# Questions for a strand and a helix: a binder on Lactate utilization protein C

The surface in question is a strand edge with an acidic helix beside it and loops at either end. Greasy side chains dominate the strand, while the helix mixes greasy and negatively charged ones. The target is Lactate utilization protein C, from Bacteria, and the sequence shown may be one domain of it. The binder is a small protein of 68 residues.

Target sequence: MSMQAREEILGRLKSARKNTPAARPAKPVLSEINLDEEQLLQRFTSELNAQTGAVYQAKDKEDALRILSEIASAEGFKSILATSADIYGVDIRAFGSQNNISVSTVQDFSDRKAFRESAFAVDASITSADFAVAETGTLGVIFCKEQPRLVSIAPPVHIAIVPVDKLYPVYENVIDQVFDNTDKIPSQFCFITGPSSTADIKGVHFKGMHGPVKIFVIFIMTGGTGHENSNCPGKTMVRQ

Starting binder sequence: MDEDFEDYVFAFKLALNGFDIFYFRLPGPEDLAERFRREFPGLSEEEAEEEALEAMRAYIREFIRRNR

Computed backbone of the complex, before any changes:
Amino acid sequence: MSMQAREEILGRLKSARKNTPAARPAKPVLSEINLDEEQLLQRFTSELNAQTGAVYQAKDKEDALRILSEIASAEGFKSILATSADIYGVDIRAFGSQNNISVSTVQDFSDRKAFRESAFAVDASITSADFAVAETGTLGVIFCKEQPRLVSIAPPVHIAIVPVDKLYPVYENVIDQVFDNTDKIPSQFCFITGPSSTADIKGVHFKGMHGPVKIFVIFIMTGGTGHENSNCPGKTMVRQ
Amino acid sequence: MDEDFEDYVFAFKLALNGFDIFYFRLPGPEDLAERFRREFPGLSEEEAEEEALEAMRAYIREFIRRNR
């Protein structure tokens, strides 16, 4: 990072502290709109479809398995890397065995080189997402040892499973949720979205990375998972 | 020299295959709060943690706003 970039970041931190109301001038208008769940889903779907993605609504965990099987058949997947064998109650190994698909999980690897090779070799990944943002068709993903970022961005197809009660209108809602439990603030996270309408968005090519060419999102529609079932400690809610 | 700021808050944007990724790496609030107490010695430990949390929220919000 250049010295000018470093000074800019320091200035932002000092300015943000001094200007503690900065979040007030930047409040988004959508946070004031009373969108119901169906309207949020329609908005998210419209925005994600514009970015070569697809959205599915799973009635429950069993419906999510059916949807995974349909996606895998249409795409012709033979191998999948998942962050966990269980993602929001969806049994990823059962999906694999039922469809004759080789499923590996992050915990199957003790060798970092073998893990990296798998992430670049599999047909798709299956991960959780911790949040979704309707206005922009954006996924929020918290990274940790159990959900490393490489699983989300190295395979050519990314399948994200997310509870519908984690779908929010705007980024500000998600930022508030990230800092909701001060004891469990994540150290690493990202937002994955289609490019903005501005021409100023520029790609930085990571060494050896291409990112996914397609993103599928499966919303679990049974409200009352109640609490995080993710495999990252920073995602666990303390309240019931 | 100045403290290595890259150890506290780090954010960047990547464009991969038509998707934008806004990546954030945050310190524990305690680490950033210690920096605030060094720069503003009048802050209590609790006050410094509150300021660190608000600074991180504002930084993330502004970074997204400016790069979206």

In the starting complex, the binder's second strand runs along target residues Ser187 to Thr193, joined by backbone hydrogen bonds. The binder's third helix lies against the target helix that holds Tyr171, Ile175, Asp176 and Phe179. Binder Asn17, in a loop, reaches target residues His210 to Val213. All structures and outcomes below are computed, not measured, so experiments could disagree with them.

Each candidate is compared with the reference, meaning the best design so far. The reference begins as the starting binder.

## R57L

What happens when binder Arg57, in the third helix, gives up its positive charge for the greasy side chain of leucine?

Prediction: R57L is neutral, and the reference stays as it is. Arg57 lies against target Ile175 and Phe179 and forms a salt bridge with target Asp176. Leu57 keeps both greasy contacts but cannot form the salt bridge. The retained packing probably makes up for the lost charge pair, though the pose also shifts.

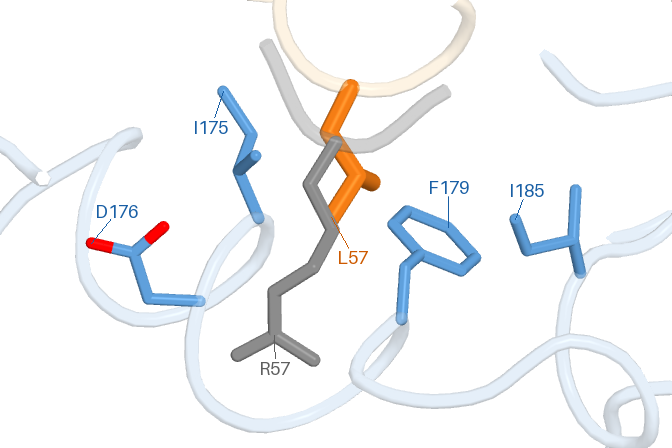
Close-up of R57L, with the old side chain gray, the new one orange and target residues Ile175, Asp176, Phe179 and Ile185 blue. These views use one predicted model apiece and draw its polar contacts as dashes; the description keeps to bonds found in a majority of the models.

## A15L/L26M

Two swaps come together here: binder Ala15, in the first strand, becomes the larger leucine, and binder Leu26, in the second strand, becomes the flexible methionine. How does the pair fare?

Prediction: the modelled interaction gets stronger with A15L/L26M, and both swaps carry forward into the reference. Ala15 has only marginal contact with target Ile201 and Lys202, whereas Leu15 rests firmly on Ile201. Leu26 touches target Phe179 and Phe189; Met26 keeps those and adds Ile185 and Pro186, with its backbone hydrogen bond to Ser187 intact. More greasy contact is a likely reason, but the pair does not show which swap matters more.

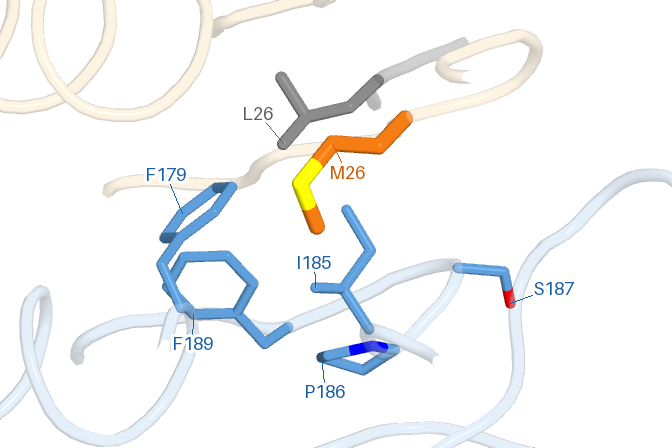
Close-up of L26M, with target residues Phe179, Ile185, Pro186, Ser187 and Phe189.

## R57S/R61P

Can the third helix of the binder take a small serine at position 57 and a proline at position 61, in place of two arginines?

Prediction: R57S/R61P is strongly deleterious, so neither swap is kept. Arg57 contacts target Ile175 and Phe179 and pairs with Asp176; Ser57 has only faint contact with those three residues. Pro61 still touches Glu172 and Ile175, as Arg61 does, and adds Tyr171. Serine is too short and uncharged to replace what Arg57 does, which may explain part of the loss, but proline's share cannot be separated.

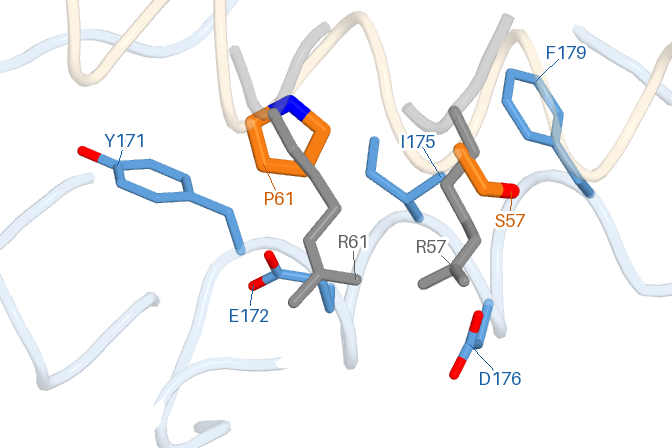
Close-up of R57S/R61P, the old binder laid onto the new pose, with target residues Tyr171, Glu172, Ile175, Asp176 and Phe179.

## F19Y

Binder Phe19 opens the second strand. What does one added hydroxyl group do there?

Prediction: computed binding goes down sharply with F19Y, and the reference keeps phenylalanine. Phe19 sits among target Thr193, Gly194, Pro195, Pro212, Val213 and Ile215. Tyr19 loses Thr193 and Val213, gains Ile192 and Gly211, and its side chain hydrogen-bonds to the backbone of Pro212. Meanwhile binder Asn17 loses its own side-chain hydrogen bond to that same backbone. The extra polar group probably disturbs a mainly greasy contact, and the new hydrogen bond does not make up for it.

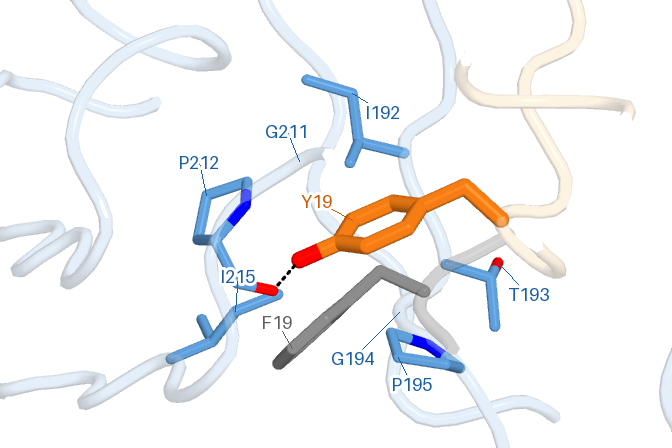
Close-up of F19Y, with target residues Ile192, Thr193, Gly194, Pro195, Gly211, Pro212 and Ile215.

## F22I/F24W

In the middle of the binder's second strand, Phe22 loses its ring to become isoleucine while Phe24 takes on the larger ring of tryptophan. Does the exchange matter?

Prediction: F22I/F24W leaves computed binding essentially unchanged, and the reference stands. Phe22 touches target Tyr171 and Phe191; Ile22 gives up both side-chain contacts but keeps the backbone hydrogen bond to Phe191. Trp24 holds the same contacts with Phe189 and Phe191 as Phe24, including the backbone bond to Phe189. The intact backbone pairing may help the strand tolerate this pair, though opposing effects of the two swaps could also cancel.

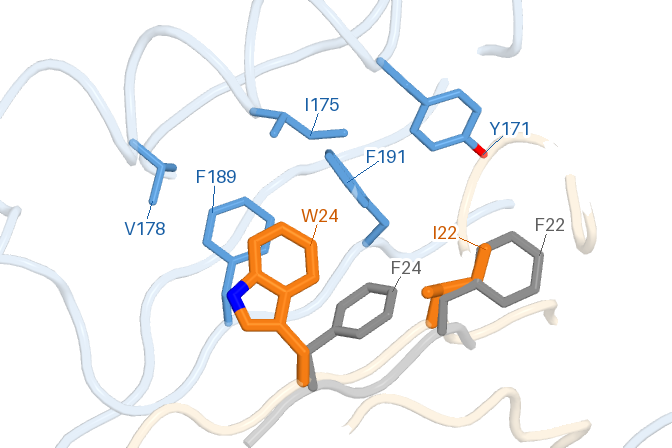
Close-up of F22I/F24W, with target residues Tyr171, Ile175, Val178, Phe189 and Phe191.

## F19Y/Y23I

Tyrosine returns at binder position 19, now alongside isoleucine in place of Tyr23 in the same strand. Does the company change the result?

Prediction: this candidate is neutral, and neither swap enters the reference. Tyr19 keeps every target contact of Phe19 except Val213. Tyr23 touches target Phe143 and Gln188 and hydrogen-bonds to Arg149 and Gln188, while Ile23 retains only the packing against Gln188. Against this same reference F19Y alone is far worse, so Y23I appears to offset the harm. The contacts do not show how, since isoleucine itself makes fewer of them.

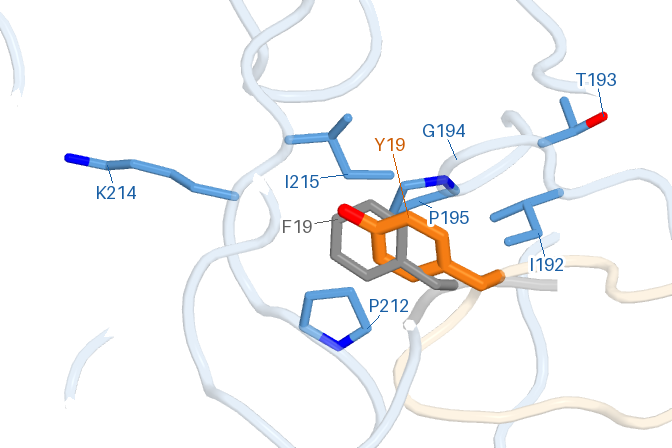
Close-up of F19Y from the F19Y/Y23I candidate, with target residues Ile192, Thr193, Gly194, Pro195, Pro212, Lys214 and Ile215.

## F5M

Binder Phe5 sits in the first helix. What follows from trading its aromatic ring for a flexible methionine?

Prediction: F5M is beneficial, and Met5 joins the reference. Neither Phe5 in the reference nor Met5 in the candidate has a steady target contact. A few contacts elsewhere even disappear, including that of binder Phe19 with target Val213. The interface therefore offers no explanation for the gain.

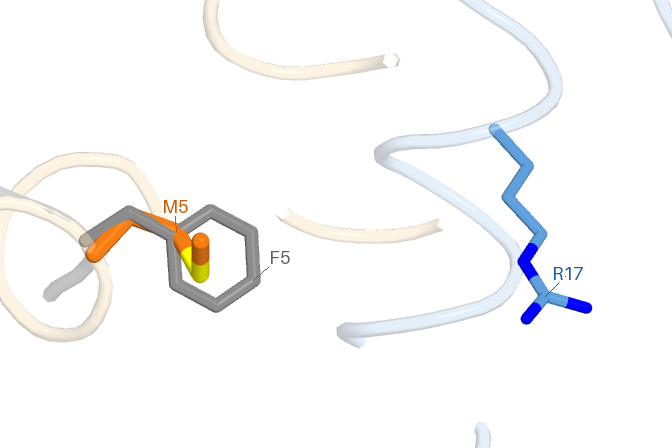
Close-up of F5M, with target residue Arg17.

## F19Y/R61P

What if tyrosine at binder position 19 is combined with proline at position 61, in the third helix?

Prediction: F19Y/R61P is computed to be highly unfavorable, and the reference does not change. Tyr19 keeps Gly194 and Ile215 of the target and hydrogen-bonds to Thr52, but loses Thr193, Pro195 and Pro212. Pro61 touches Tyr171, Glu172 and Ile175, yet the salt bridge between Arg61 and target Asp176 is gone. Proline has no charge with which to replace that bridge, a plausible contribution to the loss. The reduced packing at position 19 is another, and the two cannot be weighed apart.

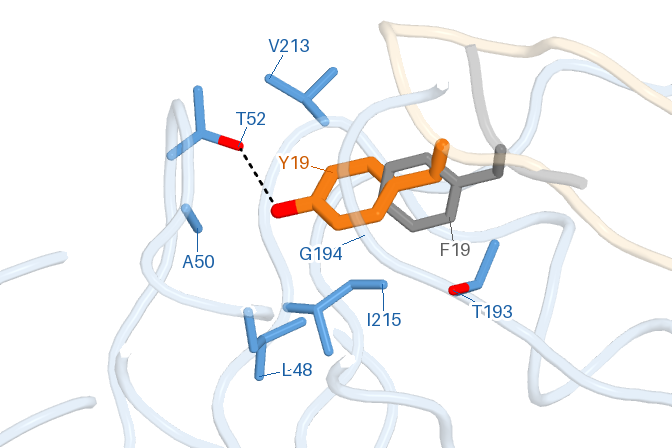
Close-up of F19Y from the F19Y/R61P candidate, with target residues Leu48, Ala50, Thr52, Thr193, Gly194, Val213 and Ile215.

## L53H

Near the start of the binder's third helix, can the polar ring of histidine stand in for Leu53?

Prediction: the modelled interaction gets weaker with L53H, and leucine stays in the reference. Leu53 touches target Phe179, Thr182 and Ile185, but His53 keeps only Phe179. Histidine's polarity probably makes it a poorer partner for this largely greasy spot.

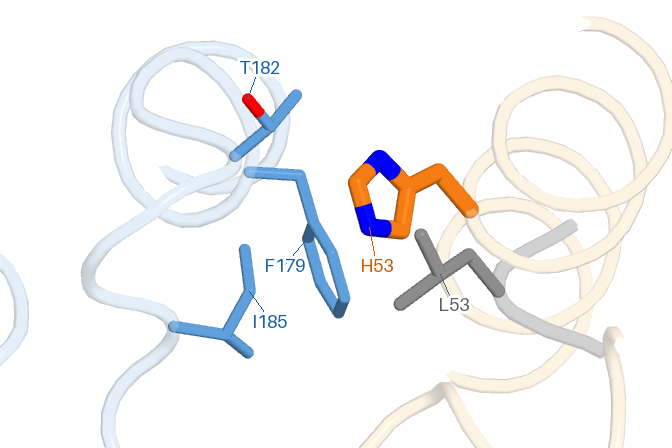
Close-up of L53H, with target residues Phe179, Thr182 and Ile185.

## E39I/F40Y

At the end of the binder's second helix, negatively charged Glu39 becomes isoleucine, and in the loop that follows, Phe40 gains a hydroxyl as tyrosine. Which way does binding go?

Prediction: down, and by a large margin; E39I/F40Y is set aside. Glu39 only grazes target Met1 and Arg6, whereas Ile39 settles against Ile9. Phe40 touches target Arg6, Ile9 and Leu13, but Tyr40 swaps these for Leu10, where its side chain also hydrogen-bonds to the backbone. The pose shifts as well. Lost greasy contact at position 40 may contribute, but the contacts do not readily explain so large a drop.

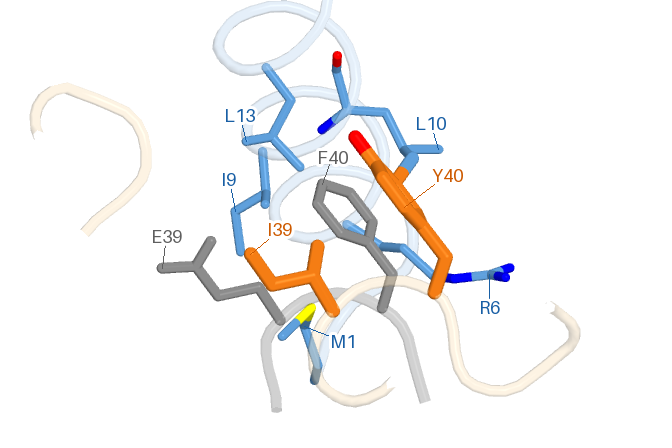
Close-up of E39I/F40Y, with target residues Met1, Arg6, Ile9, Leu10 and Leu13.

## L16F/R57G

Binder Leu16, in the first strand, grows into phenylalanine while Arg57, in the third helix, shrinks to glycine. Does one change make up for the other?

Prediction: L16F/R57G is strongly deleterious, and the reference keeps Leu16 and Arg57. Phe16 extends the contact with target Gly211 to include Met209 and His210. At position 57, the salt bridges to target Asp176 and Asp180 vanish, and glycine has only slight contact with Ile175 and Phe179. Losing both charge and bulk at position 57 is a likely cause, although the effect of Phe16 is not isolated.

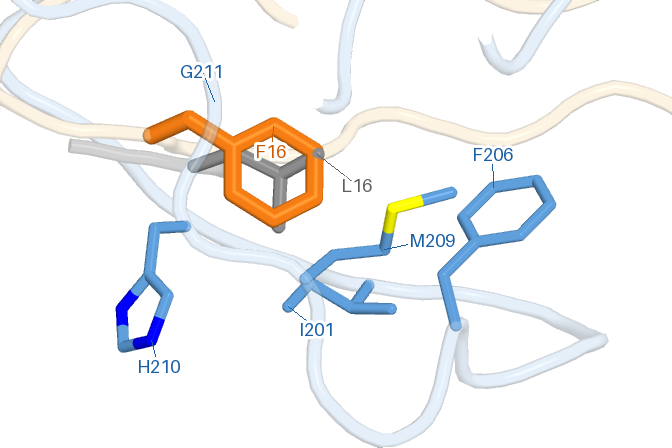
Close-up of L16F, with target residues Ile201, Phe206, Met209, His210 and Gly211.

## F40I/R65K

How does the binder respond to isoleucine at loop position 40, together with lysine for Arg65 in the third helix?

Prediction: the change is neutral, so the reference remains in place. Phe40 contacts target Arg6, Ile9 and Leu13; Ile40 keeps the first two and exchanges Leu13 for Met1 and Leu10. Position 65 has no steady target contact with either side chain, and both carry a positive charge. One greasy residue replacing another at position 40 may be why so little changes.

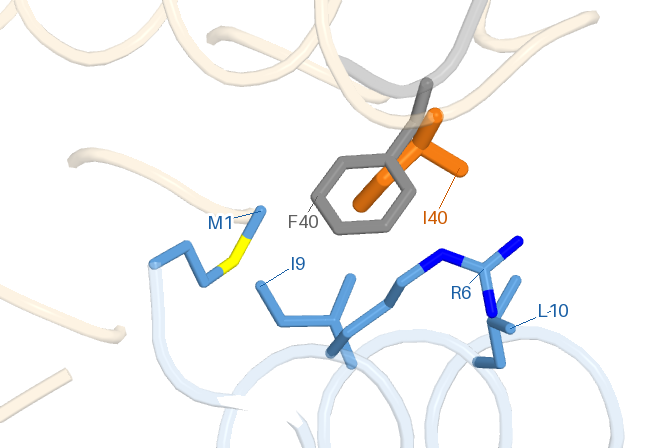
Close-up of F40I, the old binder laid onto the new pose, with target residues Met1, Arg6, Ile9 and Leu10.

## D20T/R61K

Binder Asp20, in the second strand, becomes uncharged threonine, and Arg61, in the third helix, becomes lysine, which is also positive. What does the pair do?

Prediction: D20T/R61K is computed to be favorable, and both swaps enter the reference. Thr20 preserves the backbone hydrogen bond to target Thr193. Lys61 preserves the contacts with Glu172 and Ile175 and the salt bridge with Asp176. Keeping a positive charge at position 61 plausibly protects that bridge, but the listed contacts barely account for the improvement, and the two swaps are not separated.

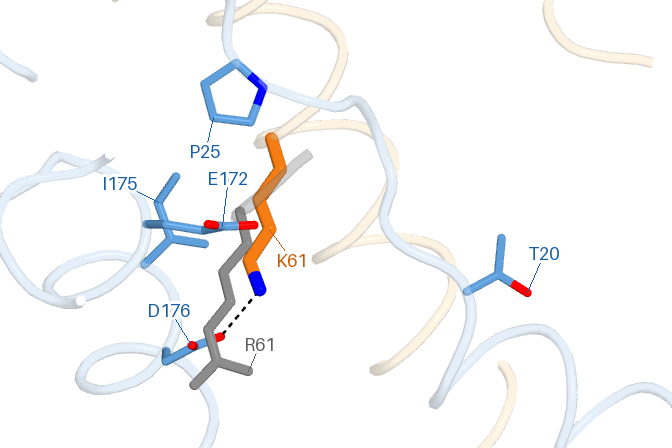
Close-up of R61K, with target residues Thr20, Pro25, Glu172, Ile175 and Asp176.

## F19Y/D31E

Does tyrosine at binder position 19 behave differently when Asp31, in the second helix, becomes the longer but equally negative glutamate?

Prediction: computed binding falls steeply with F19Y/D31E, and neither swap is retained. Phe19 has six target neighbors, from Thr193 to Ile215, and Tyr19 keeps no steady contact with any of them. Met26 also loses Phe179, Ile185 and Phe189 as the pose shifts. Position 31 has no steady target contact before or after. The loss of greasy packing along the strand is the likeliest reason.

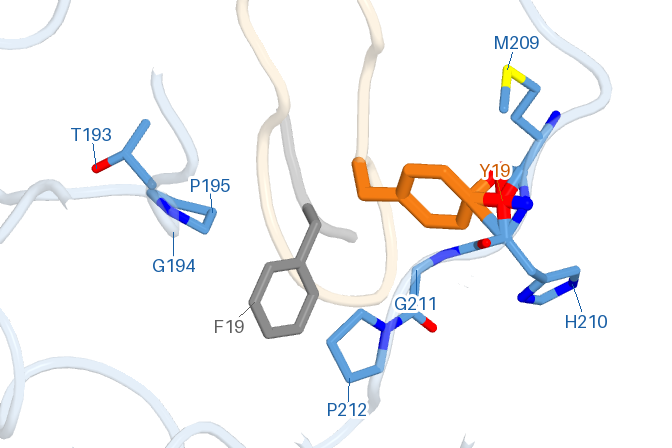
Close-up of F19Y from the F19Y/D31E candidate, with target residues Thr193, Gly194, Pro195, Met209, His210, Gly211 and Pro212.

## F19Y/F22L

And if tyrosine at binder position 19 is joined by leucine in place of Phe22, in the same strand?

Prediction: F19Y/F22L is deleterious, and the reference keeps both phenylalanines. Tyr19 holds all of Phe19's target contacts but Val213. Leu22 keeps the backbone hydrogen bond to target Phe191 but loses the side-chain contacts with Tyr171 and Phe191. The missing aromatic ring at position 22 may add to the cost of Tyr19, though the pair cannot settle this.

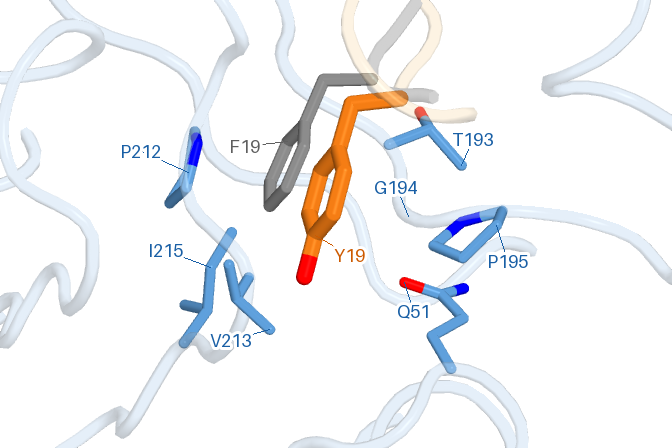
Close-up of F19Y from the F19Y/F22L candidate, with target residues Gln51, Thr193, Gly194, Pro195, Pro212, Val213 and Ile215.

## F12R

Binder Phe12 lies in the first strand. What is the effect of replacing its greasy ring with a long, positively charged arginine?

Prediction: F12R is neutral, and the reference is unchanged. Neither Phe12 nor Arg12 has a steady target contact, which is probably why the swap matters so little. Met26 loses its contact with target Pro186, without a clear effect on the outcome.

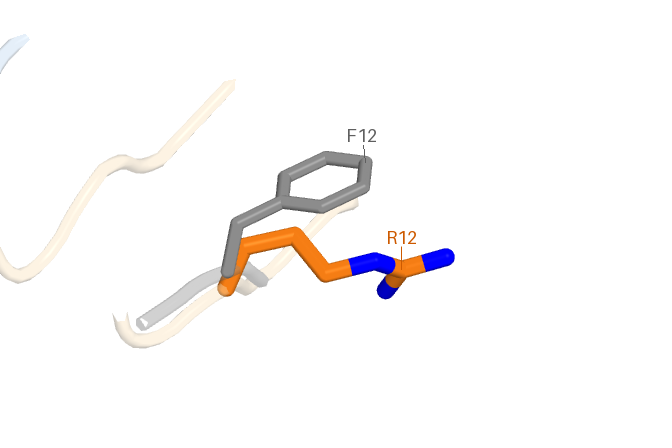
Close-up of F12R, where no target residue is close enough to be drawn.

## The best design

Which binder comes out ahead? It is the reference reached with D20T/R61K, and it carries F5M, A15L, D20T, L26M and R61K relative to the start. Its computed binding is far better than that of the starting design, and its predicted interface is confident.

Final binder sequence: MDEDMEDYVFAFKLLLNGFTIFYFRMPGPEDLAERFRREFPGLSEEEAEEEALEAMRAYIKEFIRRNR

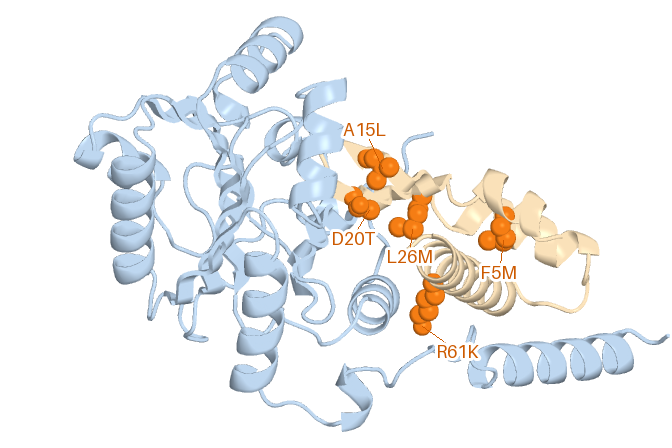
The whole final complex, with the target pale blue, the binder pale orange and the side chains that differ from the start shown as orange spheres.

## What does this target want from a binder?

The predictions favor a strand that pairs with the target's own. In the final model, binder residues Thr20, Phe22, Phe24 and Met26 make backbone hydrogen bonds to target Thr193, Phe191, Phe189 and Ser187. Phe19 caps this strand with greasy contacts, and tyrosine there is best avoided: it is unfavorable alone and in three pairs, and neutral only beside Y23I. Met26 suits the greasy patch around Phe179 and Ile185, although its benefit is seen only together with Leu15. Positions 22 and 24 tolerate the F22I/F24W pair.

On the third helix, the predictions favor greasy residues facing target Phe179 and Ile175, and positive ones facing the acidic Asp176 and Asp180. Leucine is preferred to histidine at position 53. At position 57, arginine offers both packing and charge; leucine is neutral in the starting design, while serine and glycine appear only in strongly deleterious pairs. Position 61 accepts lysine within a beneficial pair, whereas proline appears only in strongly deleterious ones.

In the loops, Asn17 contributes hydrogen bonds around target His210 to Pro212. Position 40 accepts isoleucine alongside R65K, while tyrosine there is seen only in the unfavorable pair with E39I. Contacts are not the whole story, however: F5M is predicted to help without touching the target steadily.